Student: Which surface does this minibinder cover on its target, an ArnR1-like winged helix-turn-helix domain-containing protein?

Target: MNPRPRDSLVIIRDILQVAARRASKTEIVYRSNINFVAAERYISRLLLRGMLETVVEEGKSKFQTTLLGMEALSKLTEIERLFEGA

Starting binder: DESEHERIIRIFLDIAMWLYRVFPSRNPPDDDDDDDDEDDFPIFVFAIFAALRSPGSGSDDSYSKARSYLRSFSPETIIRFLRAALEFFFA

A model of the two together, with the target as the first chain:
Amino acid sequence: MNPRPRDSLVIIRDILQVAARRASKTEIVYRSNINFVAAERYISRLLLRGMLETVVEEGKSKFQTTLLGMEALSKLTEIERLFEGA
Amino acid sequence: DESEHERIIRIFLDIAMWLYRVFPSRNPPDDDDDDDDEDDFPIFVFAIFAALRSPGSGSDDSYSKARSYLRSFSPETIIRFLRAALEFFFA
């Protein structure tokens, strides 16, 4: 039994989309509908790969999708549409 | 005016070239012989990436060869390859 395509890829796309307008970890968790542990893992990976960056705003840490992250968002969005058409 | 098959090939190649640029670590995955099955990632996807990695030398020729190779697969197979590549690089 194979699951439907790409819960993890959909989650990554959602995170990049939420952080495109600068977002706290809590906003990412809420908007991406994942738990905090999972969110930390995805965010750490995206930071390591340069697709997210941290921005300090009024003493609060927020995440911002980088230019590279916006490219990834575009690719992942296109793929999602392709899978839905199949 | 592009057919759906050609569109899928174009999307695959665009994403493959992007993946190759974004994940420059060329360290092979752990090459422990214990995992000889390699069910997670098809070897010929790496061959396509290798064909695309020389953009400065004959880039049109390499792209054209990669497109021709991909035409030999069904659209569903190409989509499966793309999923596997993305899961490999993002996981």

Tutor: A mostly helical one, with hydrophobic residues such as the target's Leu9, Ile12, Met51, Ile79 and Phe83 bordered by charged ones. The binder covers it chiefly with helices 1 and 4. All structures and binding outcomes here are computed, with no experiment behind them. Each variant carries replacements in the binder and is compared with the reference, the best design so far.

Student: What does Trp18His/Leu82Lys/Arg83Ser/Leu86Asn do?

Tutor: Predicted binding is greatly reduced, and no reliable complex emerges. In helix 1, Trp18 lies against the target's Met51, Leu68, Glu71, Ala72 and Lys75, while both helix 4 leucines touch its Ile79. Polar replacements probably strip away too much hydrophobic surface.

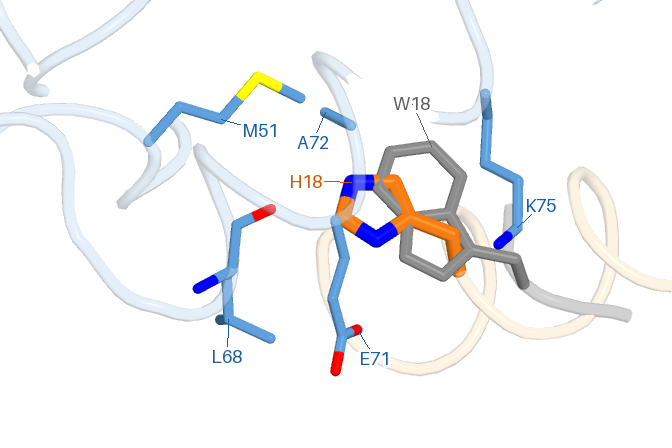
Trp18His near the target's Met51, Leu68, Glu71, Ala72 and Lys75, with the old side chain gray, the new orange and target residues blue. In every panel, a dashed line is a polar contact in that particular model; the discussion ignores those that don't recur across predictions.

Student: And Trp18Met/Arg83Asn/Glu87Arg/Phe90Leu?

Tutor: Predicted binding is reduced, and the binder shifts. Met18 lacks tryptophan's hydrogen bond to the target's Glu71. Leu90 keeps the target's Ile12 but trades Leu9, Met51 and Leu76 for Leu46 and Arg49, while Arg87 only grazes its Ser8.

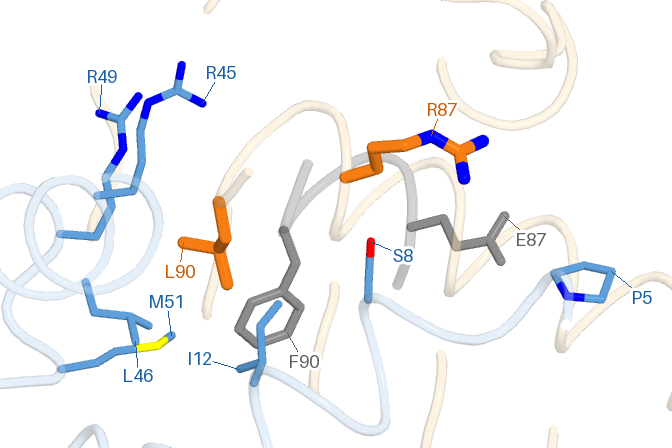
Phe90Leu and Glu87Arg near the target's Ser8, Ile12, Leu46, Arg49 and Met51.

Student: What about Leu82Gln/Glu87Trp/Phe90Trp/Ala91Glu?

Tutor: This reduces predicted binding. Trp87 finds no lasting partner, and Trp90 reaches the target's Arg45 and Leu46 but leaves Leu9 and Leu76. The larger rings may fit poorly here.

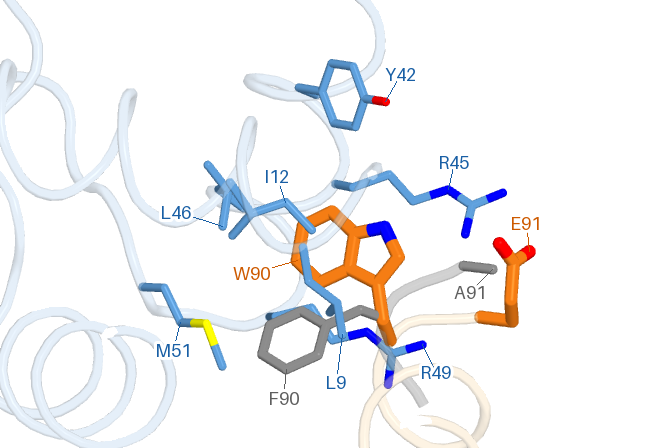
Phe90Trp and Ala91Glu near the target's Leu9, Ile12, Arg45, Leu46 and Arg49.

Student: How does Trp18Asn/Arg83Glu fare?

Tutor: Predicted binding is sharply reduced, with no dependable placement. Asparagine is probably too small to replace tryptophan's broad ring, though swapping out Arg83, which rests on the target's Phe83, may contribute.

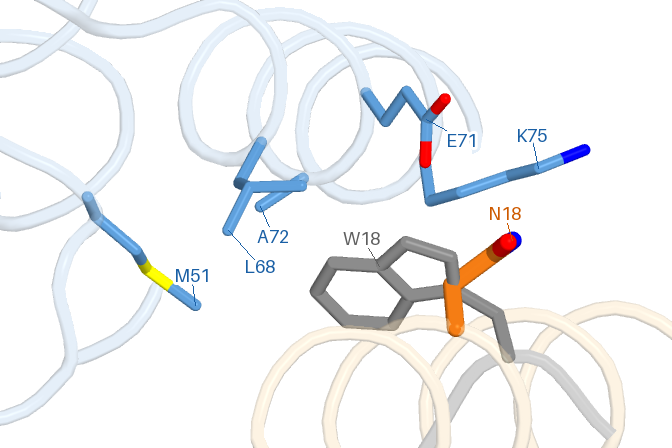
Trp18Asn near the target's Met51, Leu68, Glu71, Ala72 and Lys75.

Student: And Tyr20Glu/Asp34Glu/Arg83Asn/Glu87Asp?

Tutor: It leaves predicted binding reduced. Positions 20 and 34 have no steady target contact either way, and Asn83 still meets the target's Phe83. The shorter Asp87 loses the target's Leu9, one possible cost.

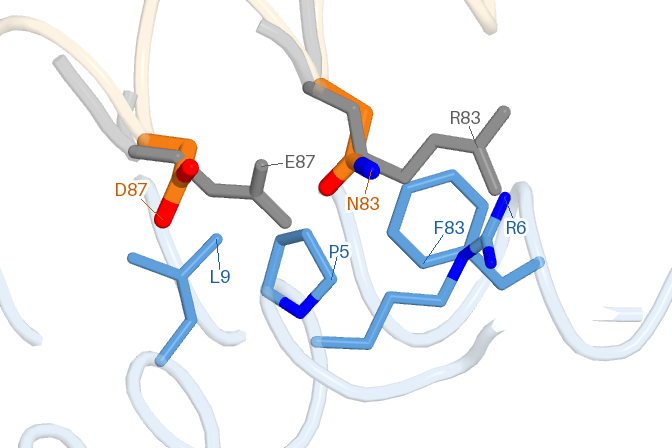
Arg83Asn and Glu87Asp near the target's Pro5, Arg6, Leu9 and Phe83.

Student: What happens with Asp14Ser/Arg83Asn?

Tutor: Predicted binding is reduced. Asp14, in helix 1, forms a salt bridge with the target's Lys75, which neutral serine hardly reaches. That loss may outweigh relieving the repulsion from the target's Glu78.

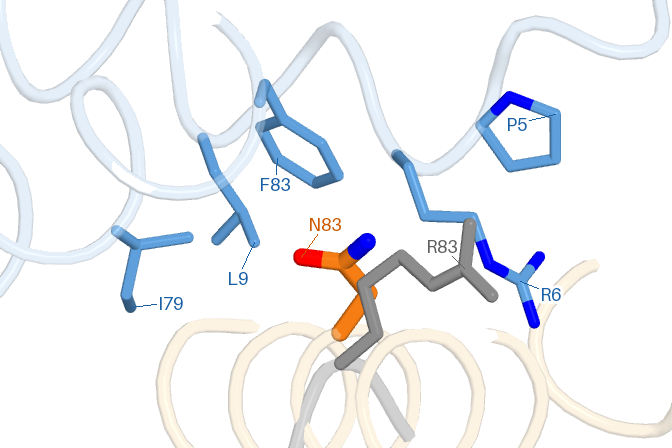
Arg83Asn near the target's Arg6, Leu9 and Phe83.

Student: And Glu4Leu/Phe90Ile/Ala91Leu?

Tutor: Predicted binding is improved, making this the reference. At the binder's tip, Leu91 keeps alanine's backbone hydrogen bond to the target's Arg45 and adds packing against Ile12, Tyr42 and Arg45. Ile90 covers less than phenylalanine but bonds through its backbone to the target's Arg49, and Leu4 brushes the target's Leu82. Filling space at the tip plausibly helps, though no replacement is isolated.

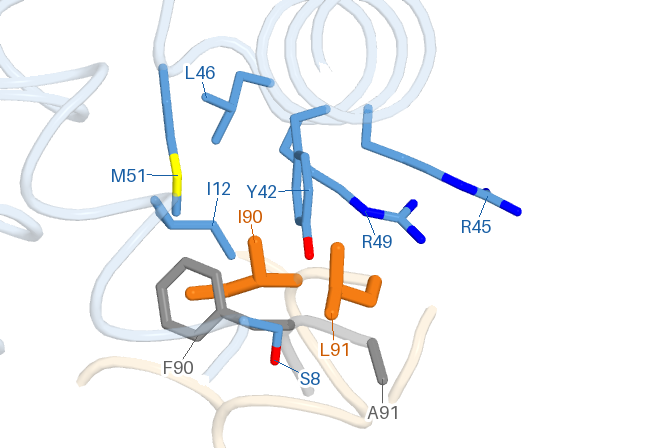
Phe90Ile and Ala91Leu near the target's Ile12, Tyr42, Arg45, Arg49 and Met51.

Student: What of Arg26Ile/Val45Arg/Arg83Asn/Glu87Asp?

Tutor: Here predicted binding is reduced. Loop residue 26 lets go of the target's Arg49, and position 45 stays off the interface. Salt bridges are traded: Arg83's with the target's Asp7 goes, while Asp87 gains one with its Arg6 but gives up Ser8 and Leu9.

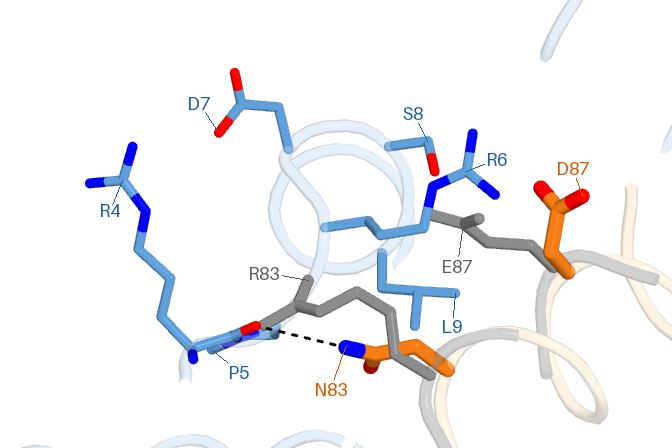
Arg83Asn and Glu87Asp near the target's Arg6, Asp7, Ser8 and Leu9.

Student: And Ile11Val/Val22Glu/Arg83Gln/Phe89Tyr?

Tutor: This improves predicted binding and becomes the reference. Gln83 exchanges the salt bridge for a hydrogen bond to the backbone of the target's Arg4, and lies against Arg6 and Leu9. Val11 and Tyr89 keep their predecessors' contacts, while Glu22 sits near the target's like-charged Glu71. An amide may suit the exposed backbone, but the contacts do not settle the cause.

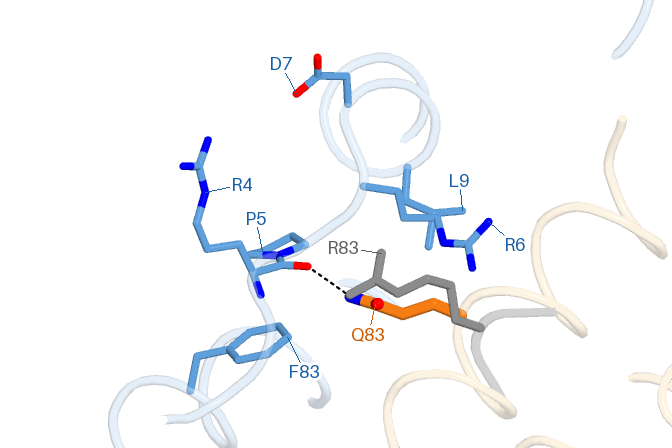
Arg83Gln near the target's Arg4, Arg6, Asp7 and Leu9.

Student: How about Ile15Leu/Phe23Ile/Glu87Leu/Tyr89Met?

Tutor: Predicted binding is much reduced. Leu15 loses the target's Ile79. In the loop, Phe23 spans the target's Arg49, Met51 and Leu68, whereas isoleucine just skims Met51. Leu87 can make neither glutamate's salt bridge to the target's Arg6 nor its hydrogen bond to Ser8. These losses probably add up.

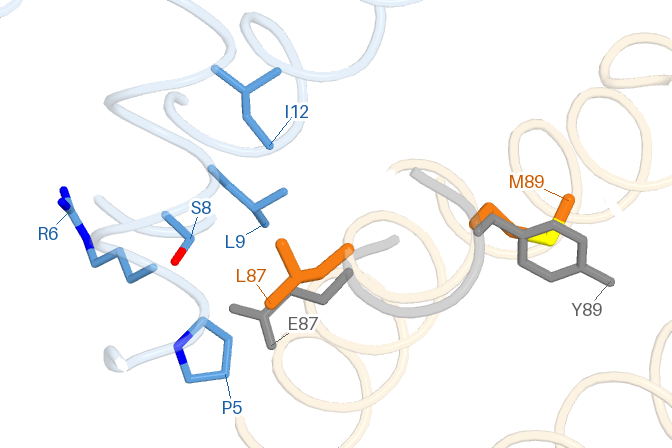
Glu87Leu and Tyr89Met near the target's Pro5, Arg6, Ser8 and Leu9.

Student: And Leu4Arg/Tyr89Arg/Leu91Arg?

Tutor: Predicted binding is heavily reduced. Arg4 gains contacts, but Arg89 loses the backbone bond to the target's Arg49, and Arg91 abandons leucine's packing. Positive charges probably sit badly beside the target's Arg45 and Arg49.

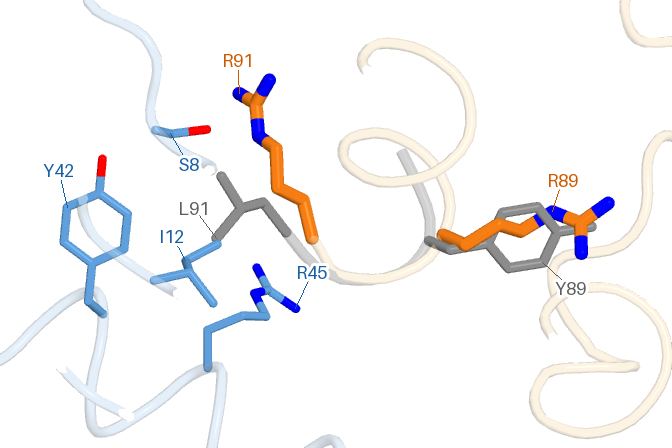
Leu91Arg and Tyr89Arg near the target's Ile12, Tyr42 and Arg45.

Student: What does Val11Leu/Phe23Tyr/Glu87Trp/Ile90Tyr give?

Tutor: Greatly reduced predicted binding, without a trustworthy arrangement. Every replacement enlarges an interface residue, including Ile90 beside the target's Met51, so crowding is plausible but cannot be located.

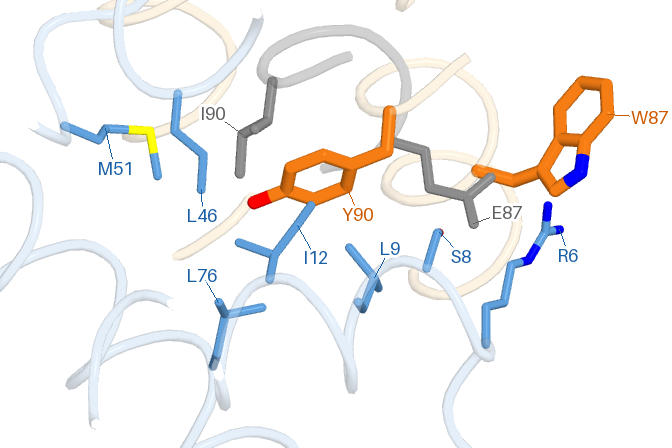
Ile90Tyr and Glu87Trp, laid onto the reference's pose, near the target's Arg6, Ser8, Leu9 and Met51.

Student: And Asp14Glu/Phe23Val/Arg26Tyr/Gln83Met?

Tutor: Predicted binding is reduced. Glu14 keeps its charge yet loses the salt bridge to the target's Lys75, suggesting that length matters. Val23 and Tyr26 lose hold of the target, and Met83 swaps the hydrogen bond to its Arg4 for hydrophobic contact.

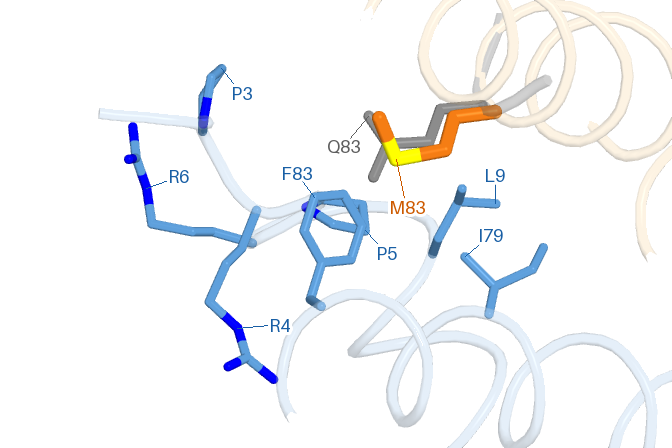
Gln83Met near the target's Arg4, Pro5, Leu9 and Phe83.

Student: What about Arg10Lys/Leu91Ile?

Tutor: The pair reduces predicted binding. Position 10 has no stable target contact, which points toward 91. Isoleucine branches nearer the backbone and, while keeping the target's Ile12, no longer packs against Tyr42 or Arg45.

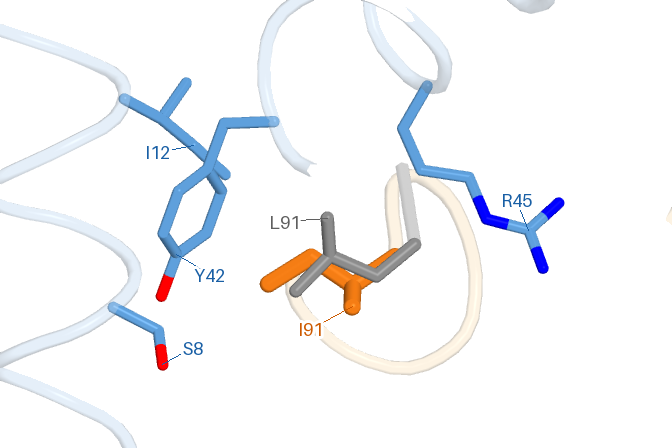
Leu91Ile near the target's Ile12, Tyr42 and Arg45.

Student: And Glu22Tyr/Tyr89Gly?

Tutor: Predicted binding is strongly reduced. Tyr22 still touches the target's Leu68, but the binder's Phe23 no longer does. Gly89 loses the backbone bond to the target's Arg49, perhaps because glycine loosens the end of helix 4.

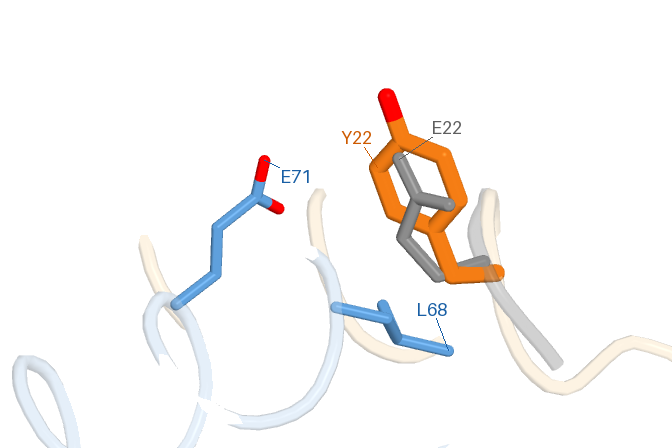
Glu22Tyr near the target's Leu68 and Glu71.

Student: How does Gln83Lys/Ile90Asp do?

Tutor: Its predicted binding is greatly reduced, and its position on the target is uncertain. Aspartate would put a charge against the target's hydrophobic Met51, and lysine another near its Arg6. Either could be costly.

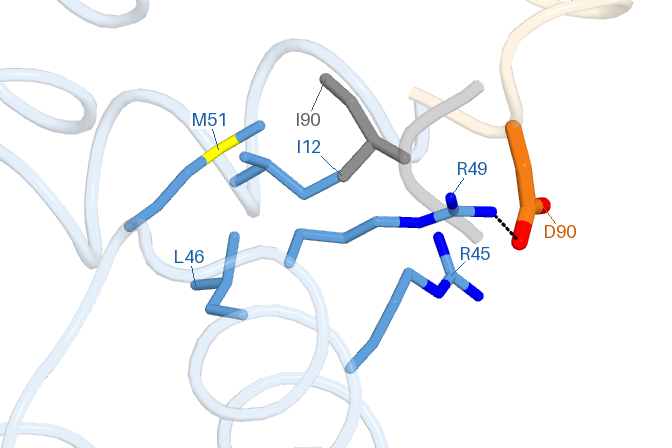
Ile90Asp near the target's Ile12, Leu46, Arg49 and Met51.

Student: And Glu22Gln/Gln83Thr/Leu91Ile?

Tutor: Predicted binding is reduced. Ile91 again misses the target's Tyr42, the shorter Thr83 drops the bond to its Arg4, and Gln22 scarcely reaches its Leu68. The binder's Phe23 also loses contacts, so the cost may be shared.

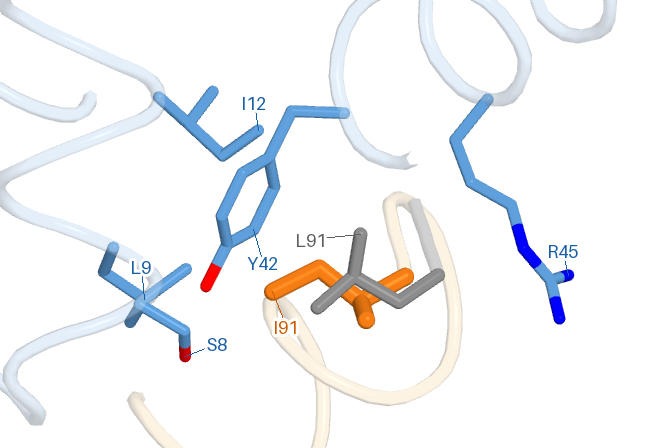
Leu91Ile near the target's Ser8, Ile12, Tyr42 and Arg45.

Student: What about Ile15Gln/Glu76Gln/Glu87Gln/Tyr89Glu?

Tutor: Predicted binding is essentially unchanged, so the reference stays. Gln15 trades packing against the target's Ile79 for hydrogen bonds to Glu78 and the Lys75 backbone. Gln87 loses its salt bridge but still bonds to the target's Ser8, and Glu89 keeps the backbone bond to its Arg49. Gains and losses may cancel.

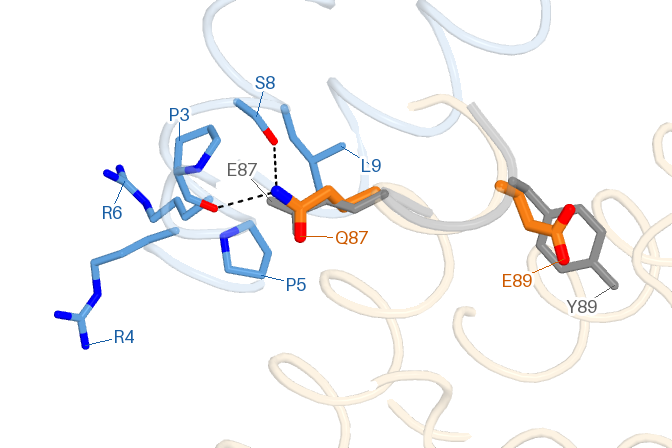
Glu87Gln and Tyr89Glu near the target's Pro5, Arg6, Ser8 and Leu9.

Student: And Ile79Arg/Gln83Asn?

Tutor: Predicted binding is improved, and both replacements carry forward. In helix 4, Arg79 keeps isoleucine's contact with the target's Phe83 and adds a salt bridge to Asp7. Asn83 leaves the target's Arg4 and hydrogen-bonds to Asp7 and the backbone of Ser8 and Leu9. Earlier variants with Asn83 all lose ground, so its value may depend on neighbors such as Arg79.

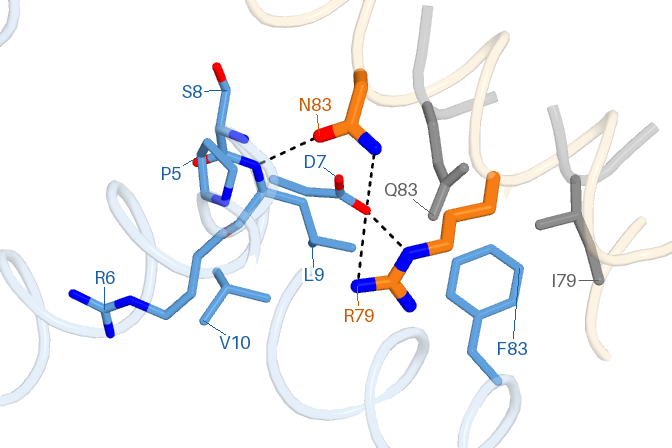
Gln83Asn and Ile79Arg near the target's Asp7, Ser8, Leu9 and Phe83.

Student: Which design is best overall?

Tutor: That last variant, whose interface is confidently modelled and whose predicted binding is greatly improved over the start.

Final binder: DESLHERIIRVFLDIAMWLYREFPSRNPPDDDDDDDDEDDFPIFVFAIFAALRSPGSGSDDSYSKARSYLRSFSPETIRRFLNAALEFYIL

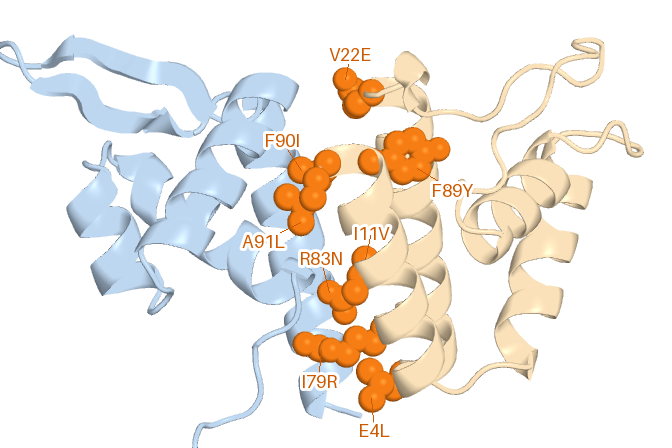
The final complex, with the target pale blue, the binder pale orange and side chains that differ from the start as orange spheres.

Student: So what does this target want from a binder?

Tutor: Replacements come in groups, so individual preferences are inferred. Along helix 1 and the following loop, the predictions favor hydrophobic Leu4, Ile8 and Val11 against the target's Leu82, a short acidic Asp14 for its Lys75, and the broad rings of Trp18 and Phe23 around its Leu68. Position 15 appears to accept isoleucine or glutamine.

Along helix 4, they favor Arg79 with Asn83 at the target's Asp7, leucines at 82 and 86 over its Leu9, and glutamate or glutamine at 87 for its Ser8. The tip does best with hydrophobic Ile90 and Leu91, and with backbone bonds to the target's Arg45 and Arg49.

They disfavor shrinking binder residues 18 or 23, glycine at 89, added bulk or charge at 90, isoleucine at 91, and arginines at the tip, where the target is already positive.